Tuning a minibinder against a Moraxella phosphopantetheinyl transferase

Target, a 4'-phosphopantetheinyl transferase domain-containing protein from Moraxella: MPKLHTIIFLQPAPQVIIASAQMAQKSSNRAQQKSAQSACVRLLLQIAMQRFGIVGEFYDHAYPYHIQSSDRRYFVSFSHSKNRVGLIISLSPCAIDIETKDIKHNIAERYFHPNEIEMLSNLSCTGKQKLMNFFWRVKECRIKLFQDQLYTGMGADMTPYLIGIQLDSISLTKTSAHYLYNHPDLNLTALF

Starting design, a 64-residue minibinder: MTEEEFLKDYYEKDKEIVIDKFHDFLYDKLDINFIDDKNIKVDDIISFLEHEGLLEEFVKRLKE

Here is the predicted structure of the unmutated complex.
């Protein structure tokens, strides 16, 4: 039976719901962890739907995931990292990413855009890590939202997304066509 | 059958297993915790692995 604690609900915009929670049990291997994450994020979705009065059927056999109610469609995106799960529900296409693991420098050196690498080179070790983690989460969100190819999406330049973002505090900014939400304490980034 | 053809055939038969194995492979070989959602296209898996020079090795792992 999946079990959640430390459930957090956020509404960065009137018709956007973000939820995060921790899983109660540590898994013994990666297969169990993936299964538990999948079950727990779906439990979190049911809790969020009940809390916000969303009645409908959830469809997860094809992307984008969605809830079909009688009069509208809600888009859904899931994310999980270690013992944390999270989701976003929105009336427009959306994506969420949670990454509690620090992105390693060699991953950035191998895959990140030259503009991103240049910006990282000017920062302290702590600053580099925060920025690498942010860039990774934005890349993940964009790949999911736009169905980008993995290699090209990882190498895309995310430096424009820093406009209006503070890496140490909750930030919401508008890009050209989407809002970018960043919650550093939750290791969470969303596009909606 | 080529590695690409084998992978496409396997993916068509059991998409979720191929994606799970790909995710584990990225973690094991590249230390990447990537892809939270289950909708990764097979052509994208092939393209990424070809860029990394790892397609043959991944297909070997699938055959195990």
């Amino acid at each position: 039976m999946p079990k959640l604690h430390t459930i957090i609900f956020l509404q960065p915009a009137p018709q956007v719901i973000i939820a995060s929670a921790q899983m109660a049990q540590k898994s013994s291997n990666r297969a169990q962890q993936k299964s538990a994450q999948s079950a727990c994020v779906r439990l979190l979705l049911q809790i969020a739907m009940q809390r916000f009065g969303i009645v409908g059927e959830f469809y997860d056999h094809a992307y984008p995931y969605h809830i079909q109610s009688s009069d509208r469609r809600y888009f859904v995106s899931f994310s999980h990292s270690k013992n944390r799960v999270g989701l976003i529900i929105s009336l427009s296409p959306c994506a969420i990413d949670i990454e509690t693991k620090d992105i390693k420098h060699n991953i950035a050196e191998r895959y990140f855009h030259p503009n991103e690498i240049e910006m990282l080179s000017n920062l302290s070790c702590t600053g580099k890590q925060k920025l690498m983690n942010f860039f990774w989460r934005v890349k993940e969100c964009r790949i999911k939202l736009f169905q980008d190819q993995l290699y090209t999406g990882m190498g895309a330049d995310m430096t424009p997304y820093l406009i209006g973002i503070q890496l140490d505090s909750i930030s919401l900014t508008k890009t050209s066509a989407h809002y970018l939400y960043n919650h550093p304490d939750l290791n969470l980034t969303a596009l909606f | 059958m080529t590695e690409e053809e084998f992978l496409k055939d396997y993916y068509e038969k059991d998409k979720e297993i191929v994606i799970d194995k790909f995710h584990d492979f990225l973690y094991d070989k590249l230390d990447i915790n990537f892809i939270d959602d289950k909708n990764i296209k097979v052509d994208d898996i092939i393209s990424f692995l070809e860029h990394e020079g790892l397609l043959e090795e991944f297909v070997k792992r699938l055959k195990e």

The target's site combined a hydrophobic surface (Tyr111, Trp136, Leu150, Tyr151, Met154) with basic residues (Arg30, Lys34, Lys104, Arg110, Lys144) and a polar patch around Ser79, Asp97 and Glu140. The binder met it with its second and third helices and the loop between them. All structures and binding outcomes here were predicted by computer, not measured.

Round 1 tested D31G, which scored level with the starting design and was not kept. The binder's loop residue Asp31 had formed salt bridges with the target's Lys101 and Lys104, whereas glycine only grazed Ile107. Those charge pairs appeared dispensable in this setting.

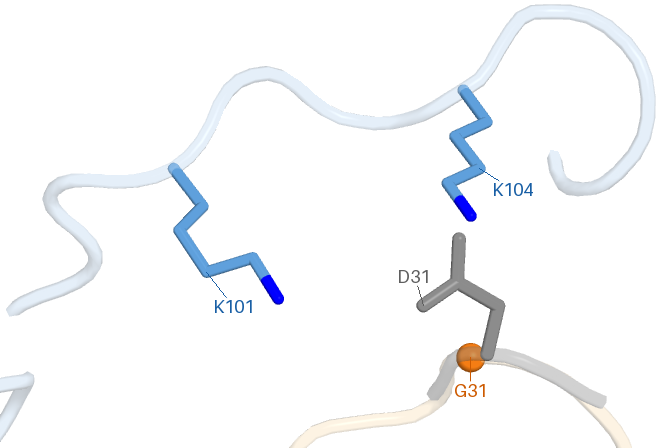
D31G near target Lys101 and Lys104, with the old side chain gray, the new one orange and target residues blue. These views use one predicted model apiece and draw its polar contacts as dashes; the text counts only contacts that most of the models share.

Round 2 combined F34A, D44N and E52D and scored far below the starting design. No reliable binding mode emerged. Binder Phe34 had rested on the target's Trp136, Glu140 and Leu150, Asp44 had hydrogen-bonded to the target's Leu150 backbone, and Glu52 had reached target Arg110 and Tyr111. Losing the ring or shortening the acid could each have been costly.

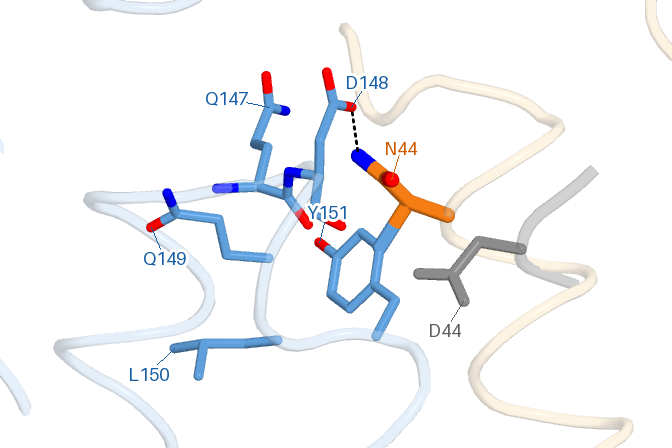
D44N beside target residues Gln147 to Tyr151.

In round 3, D24E, L30F and E52M were together expected to hurt greatly. The binder could not be placed with confidence. Its Asp24 had paired with target Arg30 and Lys34, while its Leu30 had made little contact. Methionine could not supply Glu52's salt bridge to target Arg110, a plausible but unproven cause.

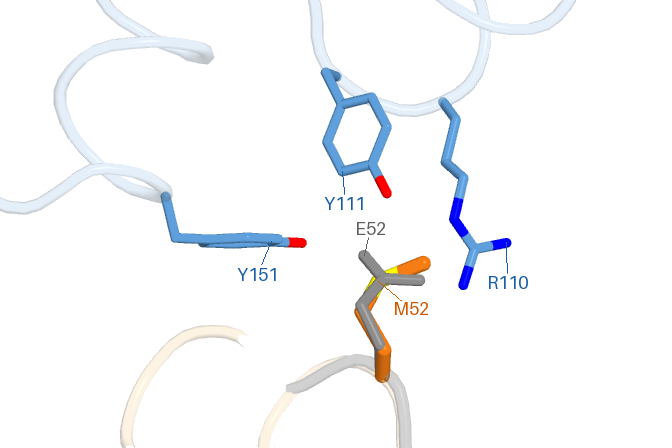
E52M overlaid on the earlier pose, with target Arg110, Tyr111 and Tyr151.

Round 4 paired N33E with D44S, and the predicted effect was neutral. Binder position 33 touched the target only lightly with either side chain. Ser44 preserved the hydrogen bond to the target's Leu150 backbone and added a backbone hydrogen bond with Gln149, suggesting that this spot needed no charge. The starting design was retained.

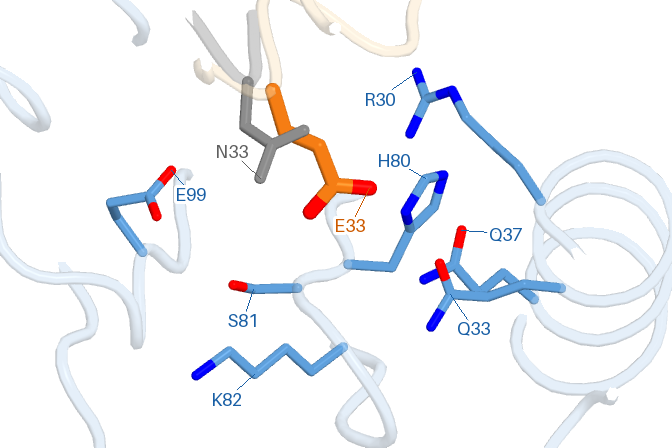
N33E among target residues including Arg30, Gln37 and Glu99.

Round 5 introduced I35S, D43S and D44S, which scored above the starting design. Binder Ile35 had scarcely met the target, but Ser35 made a backbone hydrogen bond with target Glu140. Ser43 and Ser44, in the binder's third helix, both hydrogen-bonded to target Gln149, and binder Lys38 gained a salt bridge to Glu140. Small hydroxyl side chains seemed to suit this polar edge, although credit could not be divided among them. This variant became the working design.

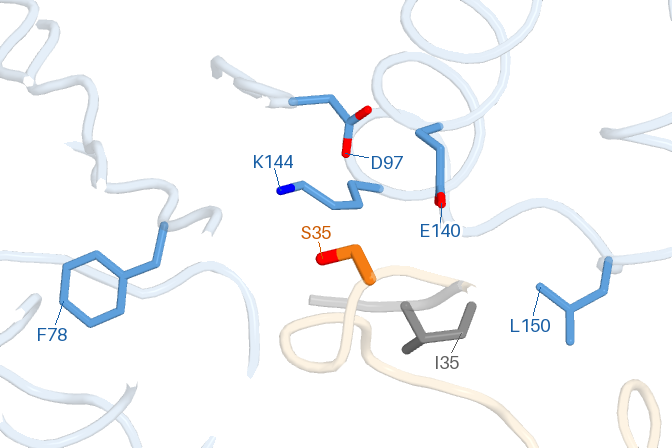
I35S near target Asp97, Glu140 and Lys144.

Round 6 made the single mutation F22L, with a strongly negative predicted effect. Phe22, in the binder's second helix, had lain against target Leu150, and leucine made no lasting contact. Binder Ile32 and Phe34 also lost their contacts with target Tyr111 and Met154, respectively. The larger ring probably both reached the target and braced the neighboring loop.

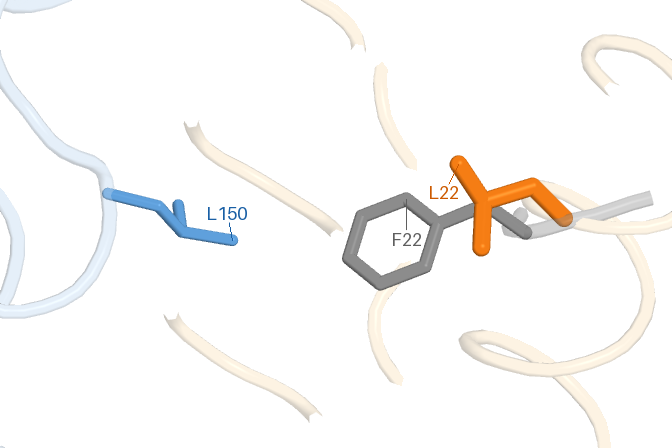
F22L beside target Leu150.

In round 7, K38L with K41R scored above the working design. Leu38 gave up lysine's salt bridge to target Glu140 and several other contacts, but still leaned on Lys144. Arg41 lay against target Gln147 and hydrogen-bonded to its backbone, where lysine had only brushed it. Removing a positive charge beside Lys144 may have helped, as may the arginine's new contact. Both mutations were carried forward.

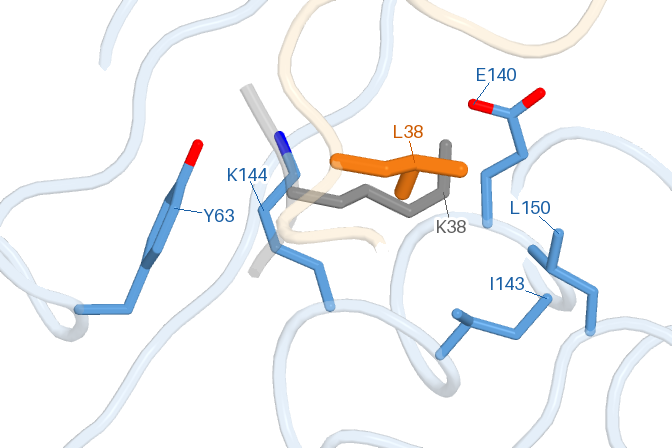
K38L with target Tyr63, Glu140, Ile143, Lys144 and Leu150.

Round 8 tried F22S, N33D and D36N, and scored far below the working design. No dependable complex was predicted. Binder Asn33 had been peripheral, but Asn36 lacked the charge that had paired Asp36 with target Arg30, and Ser22 lacked the ring that had covered target Leu150. Given round 6, the missing ring was a likely contributor.

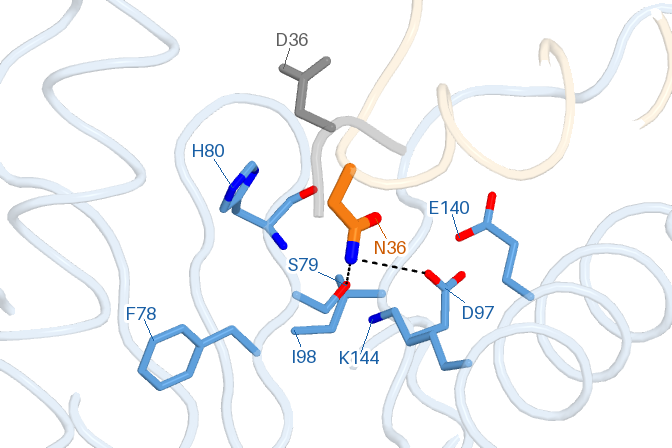
D36N near target Ser79, His80 and Asp97.

Round 9's mutations, D24S and H51N, were expected to hurt. Binder Ser24 could not maintain the salt bridge to target Arg30, and Asp36 lost its own bridge to that arginine. Binder Asn51 still touched target Tyr151 but lacked histidine's hydrogen bond. Either loss of polar pairing could have explained the decline.

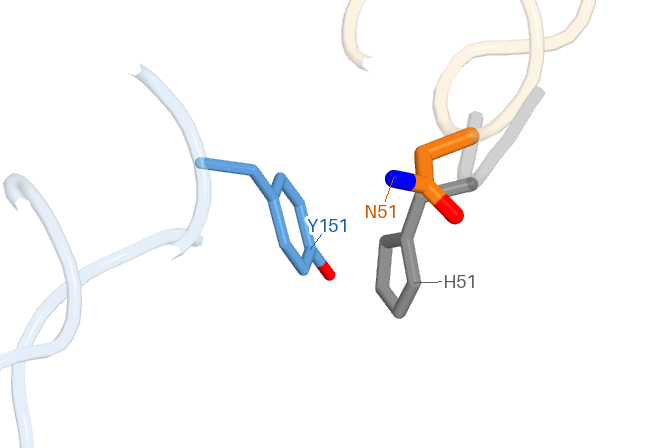
H51N beside target Tyr151.

For round 10, D31V and I32A had a large negative predicted effect. The binder found no convincing position on the target. Valine removed the acid facing target Lys104, and alanine cut back the side chain resting on target Tyr111, probably leaving this end of the loop poorly anchored.

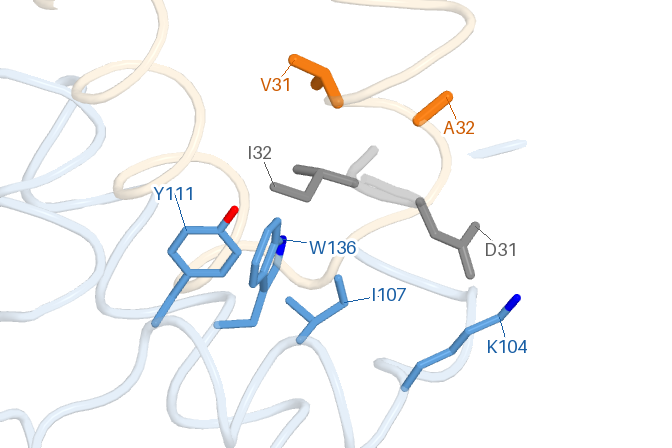
D31V and I32A overlaid on the earlier pose, with target Lys104, Ile107, Tyr111 and Trp136.

Round 11 tested D31A alone, and it scored far below the working design. The salt bridge to target Lys104 disappeared, the binder shifted, and its Arg41 left target Gln147. Since glycine had been tolerated in round 1, charge alone was an incomplete explanation. The loop may have needed a backbone shape that aspartate and glycine adopt more readily, or the intervening mutations may have made the bridge more important.

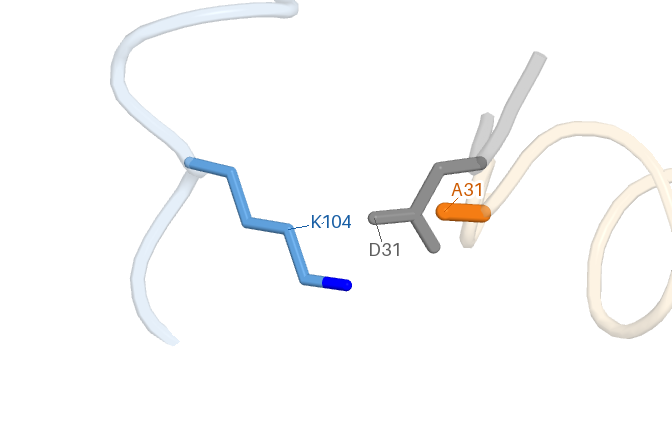
D31A beside target Lys104.

Round 12 brought together L30Y, S35D and I40L, which were expected to hurt considerably. Binder Tyr30 remained as marginal as leucine had been, while Leu40 largely lost isoleucine's contact with target Leu150. Binder Asp35 gained a hydrogen bond to target Ser79 and a salt bridge to Lys144, but sat close to the acidic Asp97 and Glu140. Repulsion and looser packing may have outweighed the new bonds.

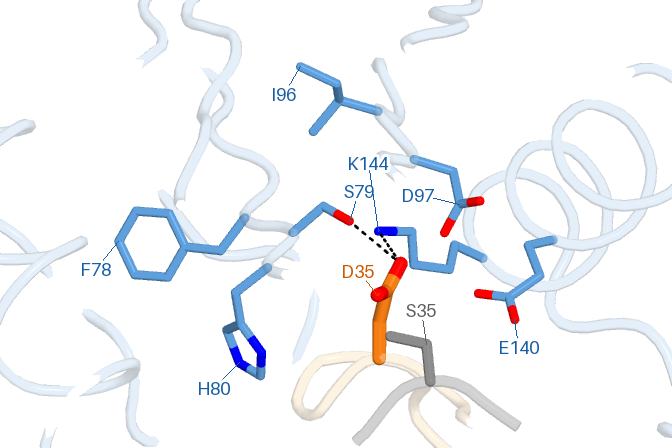
S35D among target Ser79, Asp97, Glu140 and Lys144.

In round 13, the predicted effect of S47D was positive. Asp47, in the binder's third helix, settled against target Gln149, which serine had hardly reached, although binder Ser43 and Ser44 each lost a hydrogen bond to that glutamine. A closer fit may have contributed. The mutation joined the working design.

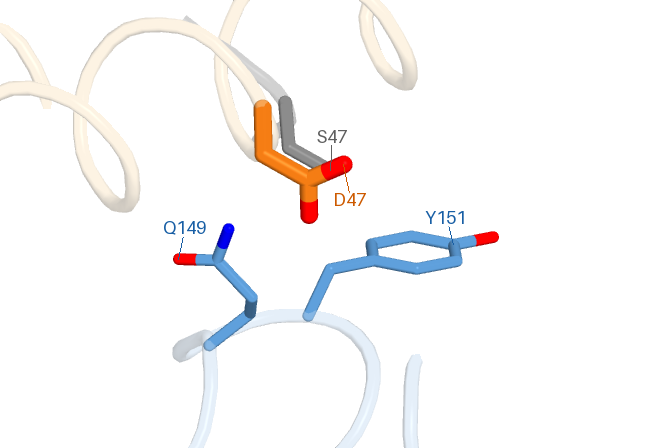
S47D with target Gln149 and Tyr151.

Round 14 substituted D47N and scored far below the working design. Asparagine only skimmed target Gln149 and Tyr151, while in the binder's loop Asp36 parted from target Arg30 and Asp37 from Ser79. With the two side chains so alike in size, charge may have mattered, but Asp47 had no salt bridge, and the contacts did not explain so large a drop.

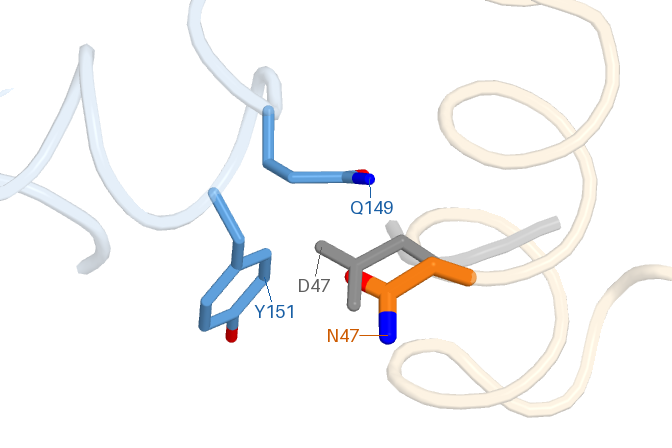
D47N with target Gln149 and Tyr151.

Round 15 tested R41T, which scored about the same as the working design. Threonine lost arginine's contacts with target Gln147. Binder Asp37 also rearranged, trading its salt bridge with target Lys144 for a hydrogen bond to His80 and moving clear of Asp97 and Glu140. Arg41 was retained but appeared optional, hinting that K38L had mattered more in round 7.

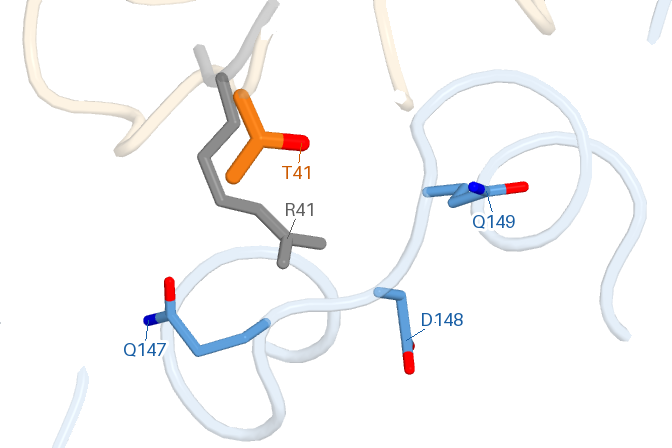
R41T near target Gln147, Asp148 and Gln149.

In round 16, F34E and D47S were expected to hurt severely. The prediction gave no trustworthy placement. Binder Phe34 had nestled against target Trp136, Leu150 and Met154, a hydrophobic surface ill suited to a carboxylate, especially with Glu140 nearby. Ser47 also undid the gain of round 13, so both mutations probably contributed.

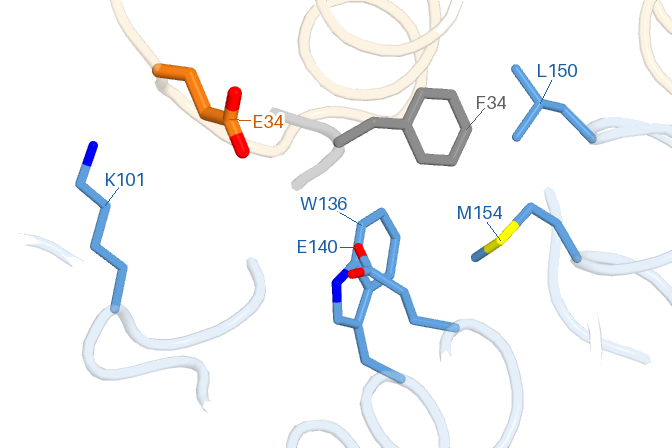
F34E overlaid on the earlier pose, with target Trp136, Glu140, Leu150 and Met154.

The best design was therefore the one from round 13, carrying I35S, K38L, K41R, D43S, D44S and S47D. It scored far above the starting design, with a confidently predicted interface.

Final design: MTEEEFLKDYYEKDKEIVIDKFHDFLYDKLDINFSDDLNIRVSSIIDFLEHEGLLEEFVKRLKE

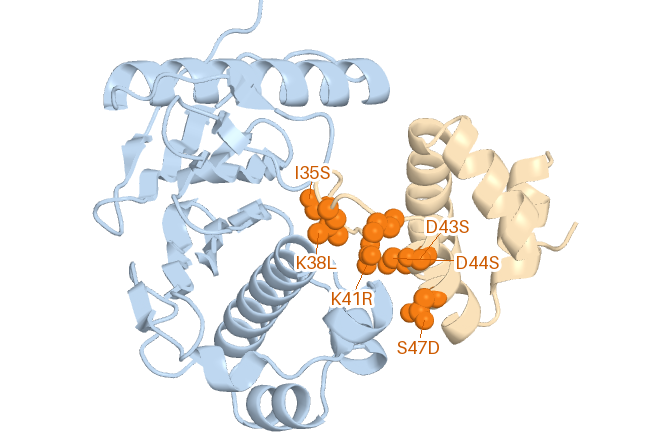
The final complex, with the target pale blue, the binder pale orange and the mutated side chains as orange spheres.

Overall, the predictions favored a hydrophobic center on the binder: Phe22 and Ile40 against target Leu150, Phe34 against Trp136 and Met154, and Ile32 and Phe48 against Tyr111. Of these, only Phe22 was tested alone, and Phe48 was never varied. Around that center, they favored keeping binder Asp31, Asp36 and Glu52 opposite target Lys104, Arg30 and Arg110, with His51 on Tyr151. Near target Gln149, the preferred arrangement was serines at binder positions 43 and 44 and aspartate at 47. Near target Glu140 and Lys144, it was uncharged Ser35 and Leu38, while positions 33 and 41 seemed tolerant. The predictions argued against shrinking or charging the hydrophobic anchors, placing alanine at 31 or asparagine at 47, and, less certainly, crowding another acid against the target's Asp97 and Glu140.